# Reading a nanobody interface with AMP-dependent synthetase and ligase

A phenylalanine on one strand of the target, AMP-dependent synthetase and ligase, sits among several aromatic side chains of a 121-residue nanobody. Around it, the site offers exposed strand backbone and a largely nonpolar helical surface.

Target sequence: MKPIEIHREQPAQHEAMIQLYLDPTLDWFRGHFPVQPLLPGVAQIDWVMHYAQTLLAPGWSFSSIEMVKFQFPLQPGNTLLLKINWDEKKHLLTFRYDLDTHNGSEGQTASQGKIKLCR

Starting nanobody: QWQLVESGGGLVQAGGSLRLSCTASGFTFIILILGWYRQTAGNEREWVAWIFGGGGTSYADSVKGRFTISRDNAKNTVYLQMNSLKPEDTAVYYCAAYDLGKVDEEVQLYWGQGTPVTVSS

This is the structural model for those sequences.
């Protein structure tokens, strides 16, 4: 249940940037949205935790959501830019998904949030 | 109108097992992050475990290896299997949920009413 990863960068030990493609066959699109397939917020959180635990905060676990806001719906065929930052002193993971458009306009922020981790 | 209803609590001897259940209604269950907290008298609620929509799990250090969280999406139910119980596991256990289906709103944590668990020595 993961998107297609197009590209990843880790510009710093505490930062990751991942480009993701929302394949129309992704199982998250089949559930309760047959007429209007949209990416549920839980999938977006699942992917943040996967990349954070793999790249930034190995050994840390999800504790709570301090804030999350879903600002723009995500559809099959969209490409996303996911930026994640880990602040180990605050035990705080921050993330932002931006919609990557091909029409020359700047990307729309789709969602962002703050997640507390624990060890 | 939503509900989170816990069941399965009770009295058990140390070393024993219990399975807690929480049935959710009024939510789109598959998009919830579901979890368990517990509370002893005079203390704040302590996180125990989470299960995500994709099936990933997370546990507090105090319960790792002894407790297992699971979900049955067809029954709108989350479970906490508690094995090798200790007296310090005595608490009121609360079902908790993040509902991540809302747009342009802050995510809210929803709570059940709690089910008491007593572990005797």
């Amino acid at each position: 249940m993961k998107p297609i990863e197009i590209h990843r960068e880790q510009p710093a030990q505490h930062e990751a940037m991942i480009q993701l493609y929302l394949d129309p066959t992704l199982d998250w699109f089949r559930g309760h949205f047959p007429v209007q397939p949209l990416l549920p917020g839980v999938a977006q959180i699942d992917w943040v935790m996967h990349y954070a635990q793999t790249l930034l905060a190995p050994g840390w676990s999800f504790s709570s959501i301090e804030m999350v806001k879903f600002q723009f719906p995500l559809q099959p065929g969209n490409t996303l830019l996911l930026k994640i930052n880990w602040d180990e002193k605050k035990h705080l993971l921050t993330f932002r998904y931006d919609l990557d458009t091909h029409n020359g306009s700047e990307g729309q922020t789709a969602s962002q949030g703050k997640i507390k981790l624990c060890r | 109108q939503w509900q989170l209803v816990e069941s399965g609590g009770g009295l058990v001897q140390a070393g024993g097992s219990l399975r807690l259940s929480c049935t959710a209604s009024g939510f789109t269950f598959i998009i919830l992050i579901l979890g368990w907290y517990r509370q002893t008298a005079g203390n704040e609620r302590e996180w125990v475990a989470w299960i995500f929509g994709g099936g990933g799990t997370s546990y507090a250090d105090s319960v790792k290896g002894r407790f297992t969280i699971s979900r049955d999406n067809a029954k709108n139910t989350v479970y906490l299997q508690m094995n090798s119980l200790k007296p310090e596991d005595t608490a009121v256990y609360y079902c908790a949920a993040y509902d991540l289906g809302k747009v342009d709103e802050e995510v809210q944590l929803y709570w059940g009413q709690g089910t008491p668990v007593t572990v005797s020595s």

That phenylalanine is target F62. Residues are numbered sequentially along each chain, without an antibody numbering scheme. All structures and effects on binding described here are computed, and none is measured in a laboratory. Each candidate carries one replacement and is compared with the incumbent, the best design so far, beginning with the starting nanobody.

## CDR2 around target F62

The binder's F52, in CDR2, rests against target D46, M49 and F62. Hypothetically, would F52K make this nanobody worse or better at binding?

Prediction: Much worse. The candidate has no reliable modelled pose, and the starting design remains the incumbent. Lysine might seem a partner for D46, but placing a charge against methionine and phenylalanine probably costs more than that pairing could return.

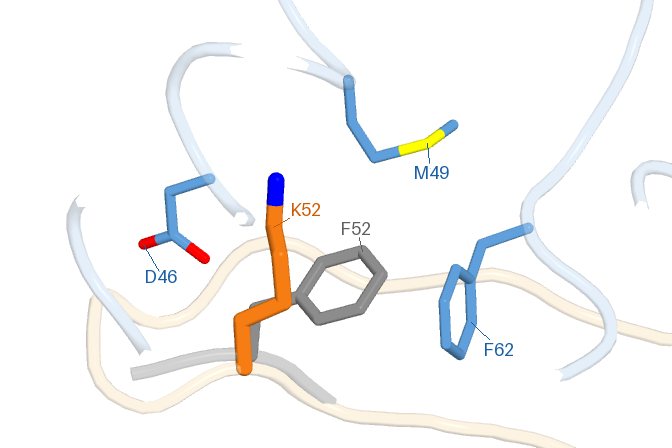
F52K is laid onto the earlier design's pose beside target D46, M49 and F62, with the old side chain gray, the new one orange and target residues blue. The close-ups each come from a single predicted structure, whose polar contacts are dashed; the text goes by what most predictions agree on, which may be fewer bonds.

The binder's S58, also in CDR2, hydrogen-bonds to the backbone of target F62. If the budget covers only variants expected to improve binding, does S58V qualify?

Prediction: It does not; computed binding falls sharply, and the nanobody's placement becomes uncertain. Valine has no hydroxyl to offer the backbone, and its branched side chain may also crowd the strand.

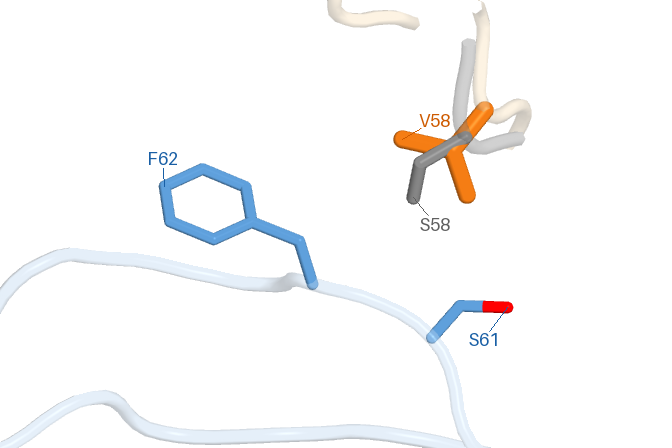
S58V is shown with target S61 and F62.

## CDR3 and CDR2 along the strands and helix

The binder's V103, in CDR3, only grazes target F70. Is V103T expected to enhance or reduce affinity?

Prediction: It is expected to reduce it. Threonine sits more fully against F70, but elsewhere binder I30 loses its contact with target H32. A small shift of the whole nanobody may be involved, though the local contacts do not explain the decline.

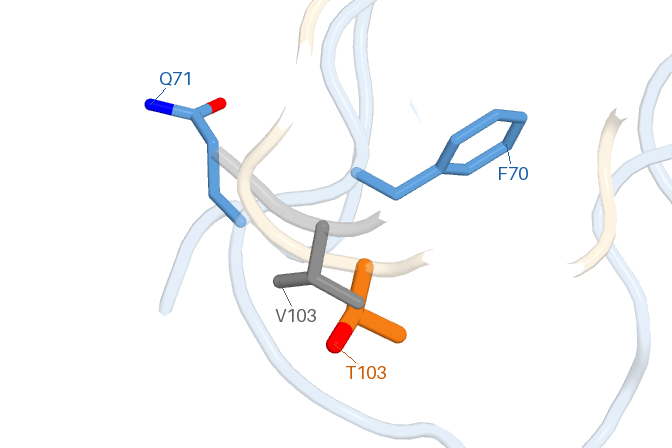
V103T is shown with target F70 and Q71.

Binder S58 still makes its hydrogen bond to the backbone of target F62. Is S58G harmful or helpful to the modelled complex?

Prediction: Harmful. Glycine merely brushes target S61, and the hydrogen bond is gone. Since both glycine and valine fare worse than serine, the hydroxyl seems valuable in itself, with valine's bulk perhaps adding a further penalty.

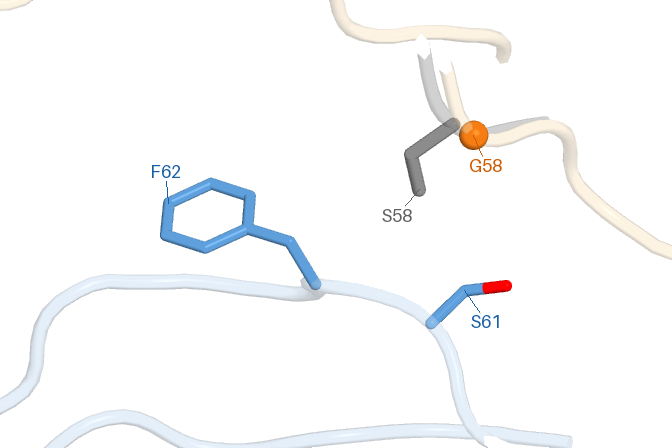
S58G is shown with target S61 and F62.

The binder's L100, in CDR3, nestles among target G41, V42, I45 and F70. Would L100K make predicted binding worse or better?

Prediction: Far worse, with no dependable arrangement of the complex. These target residues offer no negative charge to balance lysine, so the likely problem is an ammonium group drawn out of water into nonpolar surroundings.

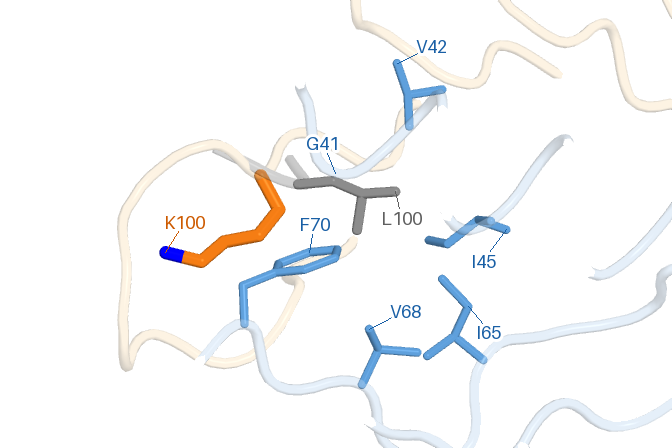
L100K is shown with target G41, V42, I45, I65, V68 and F70.

The binder's Y98, in CDR3, lies against target F62, S64 and I65 and hydrogen-bonds to the I65 backbone. Does Y98F earn a place on a shortlist reserved for predicted gains?

Prediction: No; modelled binding drops steeply, and no trustworthy pose emerges. Phenylalanine keeps the ring and lacks only the hydroxyl, which suggests that the bond to the target's backbone is an important anchor.

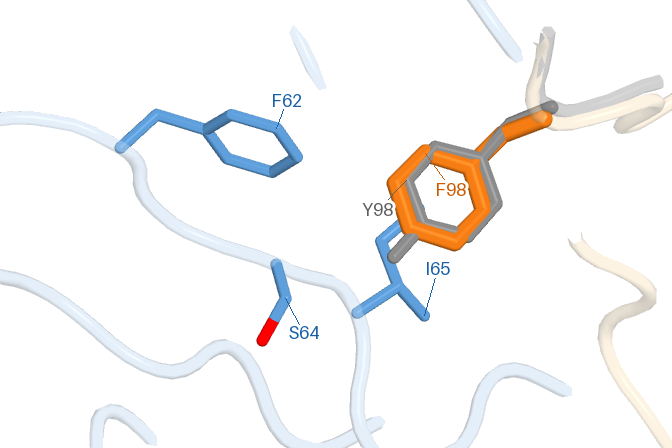
Y98F is shown with target F62, S64 and I65.

In CDR2, the ring of binder F52 spans target D46, M49 and F62. Should F52V be expected to raise or lower affinity?

Prediction: It is expected to lower it, and the pose is too uncertain for new contacts to be read. Valine is nonpolar, but it is short and branches close to the backbone, so it may fail to reach M49 and F62.

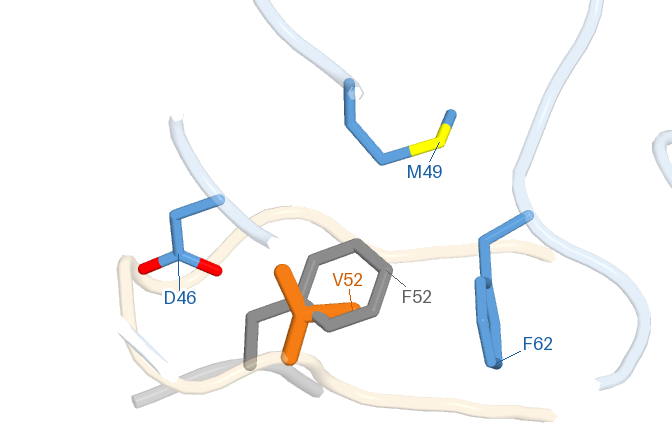
F52V is shown with target D46, M49 and F62.

## CDR1 and the neighbouring CDR3 tyrosine

The binder's I31, in CDR1, touches target P40 and V42. Does I31Y harm or help the computed complex?

Prediction: It helps, and this candidate becomes the incumbent. Tyrosine lies against target H32 and P40 and hydrogen-bonds to H32, while binder V107 gains a backbone-to-backbone hydrogen bond with target V68. A longer side chain with a polar tip plausibly suits this partly polar edge of the site.

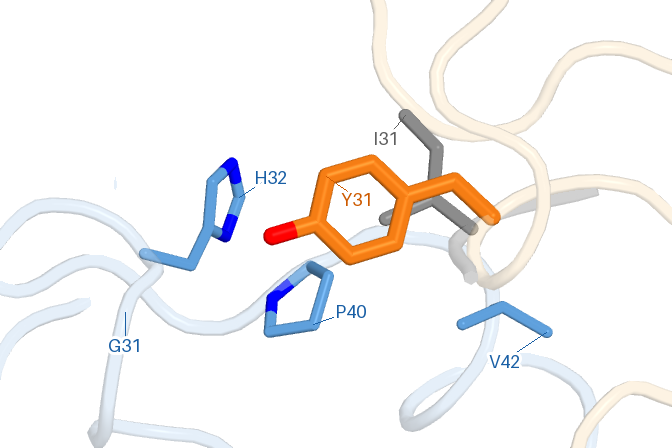
I31Y is shown with target G31, H32, P40 and V42.

With Y31 carried forward, binder Y98 still contacts target F62, S64 and I65 and bonds to the I65 backbone. If only expected improvements can be funded, does Y98S qualify?

Prediction: It does not; predicted binding is much weaker, and the nanobody cannot be placed with confidence. Serine retains a hydroxyl, but probably cannot carry it as far as the strand, and it gives up the ring's packing surface.

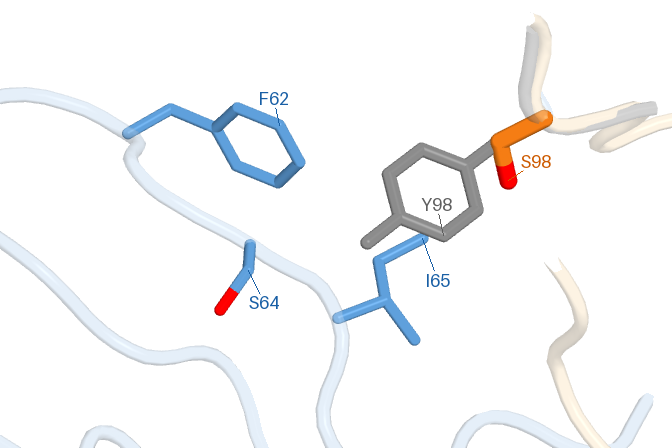
Y98S is laid onto the earlier design's pose beside target F62, S64 and I65.

The same binder tyrosine meets the target strand through both its ring and its hydroxyl. Is Y98W expected to be affinity-enhancing or affinity-reducing?

Prediction: Expected to be strongly reducing. Tryptophan still covers target F62, S64 and I65, but the bond to I65 disappears, as does that between binder S58 and target F62. A new hydrogen bond from the binder's G54 backbone to target D46 does not compensate. Taken together, the replacements at 98 suggest a need for both a ring and a precisely placed hydroxyl.

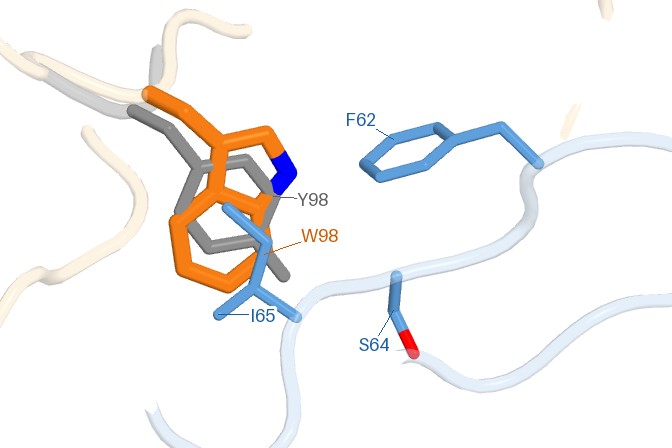
Y98W is shown with target F62, S64 and I65.

In the incumbent, CDR1 residue I33 leans on target F62. Is I33T harmful or helpful to the modelled complex?

Prediction: Very harmful. Threonine makes only glancing contact with target V42, and binder F52 loses touch with target M49, although the binder's G54 backbone gains a bond to target D46. A smaller, more polar residue probably loosens the nonpolar cluster around F62.

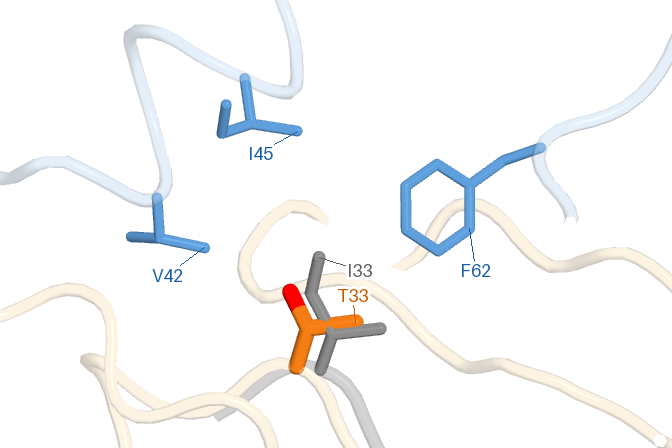
I33T is shown with target V42, I45 and F62.

## CDR2 against the helical surface

The binder's G53, in CDR2, has only marginal contact with target V42. Hypothetically, would G53M make binding worse or better?

Prediction: Neither; computed binding is about the same, so the incumbent keeps glycine. Methionine reaches target W28, but what that contact offers may be offset by the cost of ordering a flexible side chain.

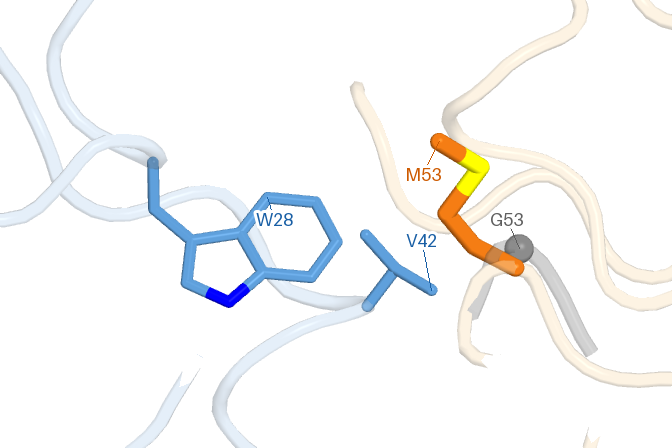
G53M is shown with target W28 and V42.

Binder F52 sits against target M49 and F62 in this incumbent. On a budget limited to predicted improvements, does F52L qualify?

Prediction: It qualifies; modelled binding rises greatly, and the new incumbent carries L52 alongside Y31. Leucine keeps the contacts with M49 and F62, and the binder's G54 backbone gains a hydrogen bond to target D46. That bond also appears in poorer candidates, so it is unlikely to be the whole explanation. Leucine may simply fit best, reaching farther than valine while taking less room than phenylalanine.

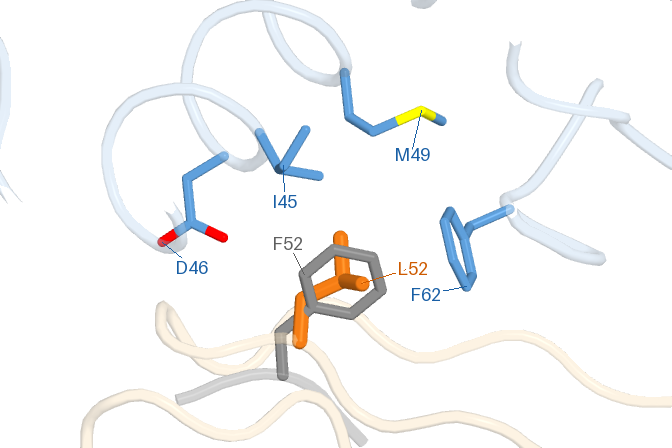
F52L is shown with target I45, D46, M49 and F62.

Binder L52 now occupies the space beside target M49 and F62. Is L52E expected to strengthen or weaken affinity?

Prediction: It is expected to weaken it. Glutamate still touches F62, but loses M49 and brings a negative charge close to target D46. Repulsion probably contributes, and since lysine also does poorly here, the position appears to disfavor either charge.

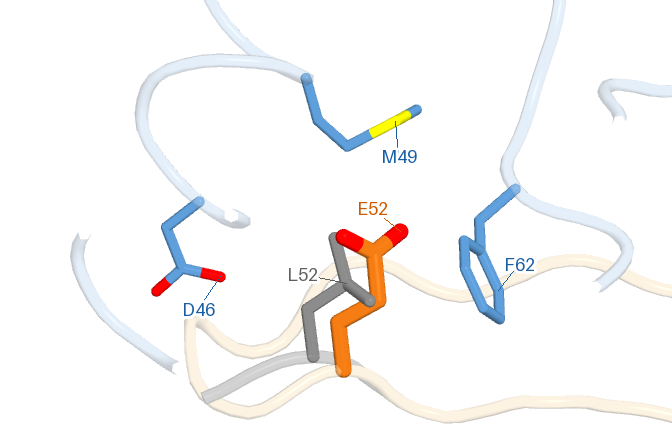
L52E is shown with target D46, M49 and F62.

## CDR3 at the start of the helix

Binder L100 contacts target G41, V42, I45 and F70, and its backbone hydrogen-bonds to that of G41. Does L100A harm or help the predicted complex?

Prediction: It helps, and A100 joins the incumbent. Alanine gives up packing against G41 and I45 but still touches V42 and F70, and its backbone now bonds to those of both G41 and V42. The smaller side chain may let the loop settle closer to the helix's first turn, where backbone NH groups lack partners within the helix.

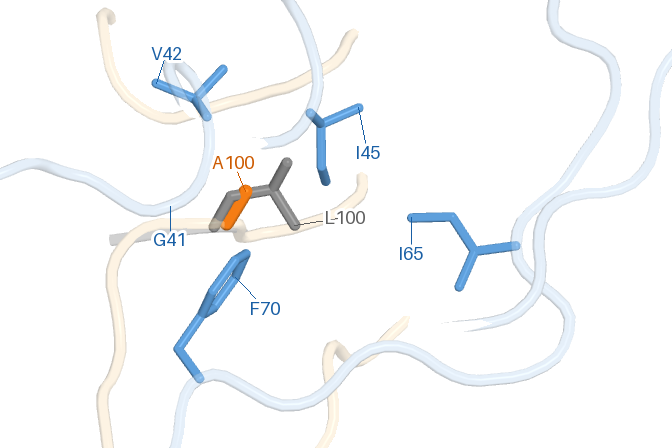
L100A is shown with target G41, V42, I45, I65 and F70.

## The CDR2 glycines near target W28

Binder G53 now lightly brushes target W28, V42 and D46. Would G53K make modelled binding worse or better?

Prediction: Much worse, even though lysine lies against W28 and V42. Uncharged methionine is tolerated here in an earlier incumbent, so a charge held against nonpolar groups is a likelier cause than length alone.

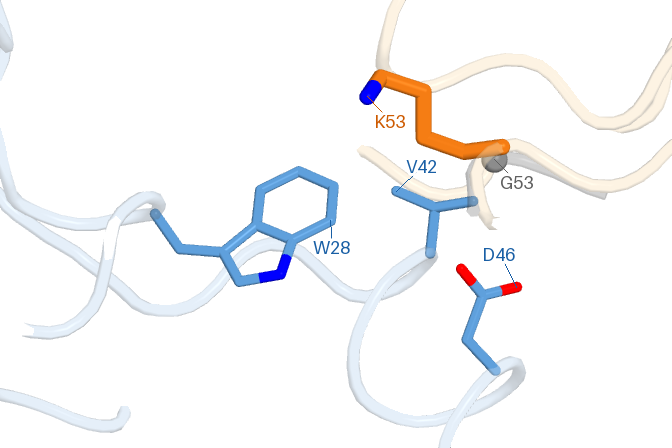
G53K is shown with target W28, V42 and D46.

Next door, binder G54 hydrogen-bonds through its backbone to target D46. If only predicted gains justify the expense, does G54L make the cut?

Prediction: It does not; computed binding is essentially flat, and glycine stays. Leucine keeps the bond and adds contacts with target M1, W28 and D46, while the binder's G53 backbone also bonds to D46. The contacts do not explain why these additions bring no benefit.

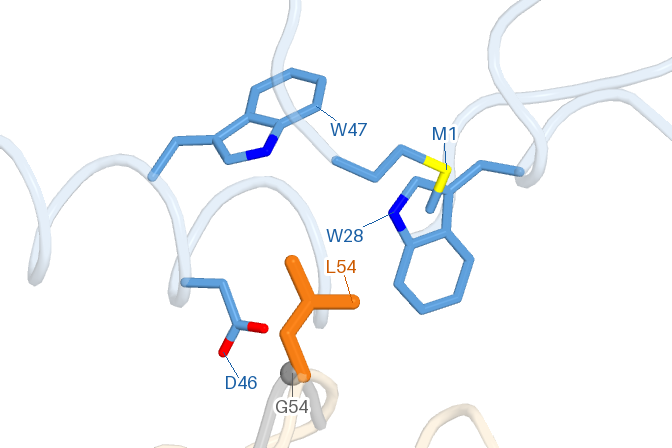
G54L is shown with target M1, W28, D46 and W47.

Binder G53, which has no side chain, remains just within reach of target W28, V42 and D46. Is G53R expected to enhance or reduce affinity?

Prediction: Expected to reduce it. Arginine rests on W28 and V42, and binder Y31 loses its contact with target V42. As with lysine, no salt bridge to D46 appears, which suggests that the positive charge is poorly compensated.

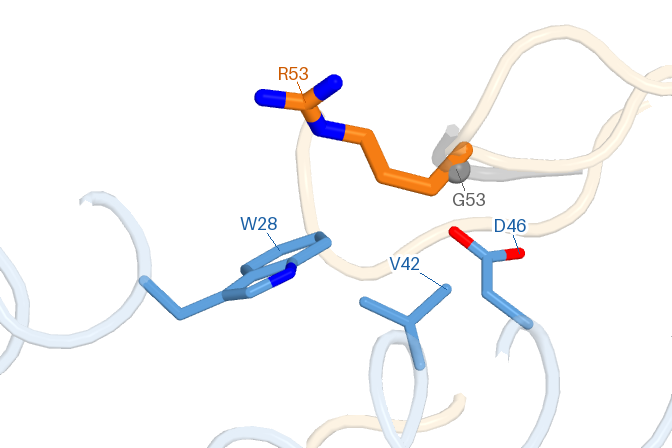
G53R is shown with target W28, V42 and D46.

## The whole interface

The best design of the series combines I31Y, F52L and L100A. Its predicted binding is far better than that of the starting nanobody, and its interface is modelled with confidence.

Final nanobody: QWQLVESGGGLVQAGGSLRLSCTASGFTFIYLILGWYRQTAGNEREWVAWILGGGGTSYADSVKGRFTISRDNAKNTVYLQMNSLKPEDTAVYYCAAYDAGKVDEEVQLYWGQGTPVTVSS

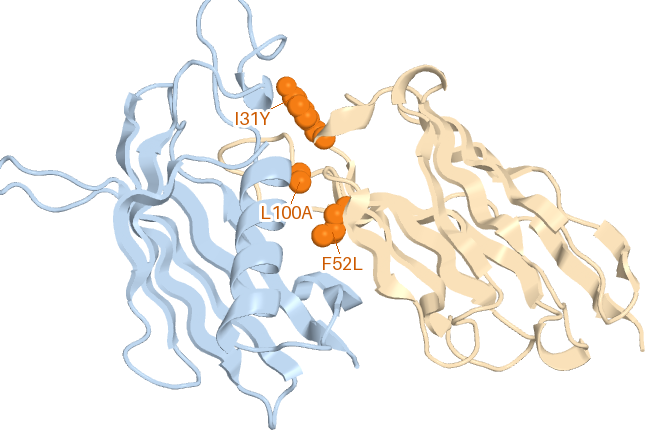
The final complex is shown with the target pale blue, the binder pale orange and the side chains that differ from the start as orange spheres.

The predictions favor a binder that hydrogen-bonds to the target's exposed strand backbone. That means tyrosine at binder position 98, reaching target I65, and serine at 58, reaching target F62. Binder W50, D104 and V107 also bond to the backbone of target S63, F70 and V68, respectively. Binder W47 touches target C118, and binder E106 meets target M67 and K69. No candidate tests these additional positions.

Around target F62 and the helix, the predictions favor nonpolar side chains of well-matched size: isoleucine at binder position 33, leucine at 52 and alanine at 100. Tyrosine is preferred to isoleucine at 31, where it finally rests on target P40 and V42 without its earlier bond to H32. Glycine suffices at 53 and 54, where larger nonpolar residues add contact without a predicted gain.

The changes to avoid, on this computed evidence, are either charge at binder position 52, positive charge at 53 or 100, threonine at 33 or 103, a side chain as short as valine at 52, and any replacement that removes or displaces the hydroxyls of S58 and Y98.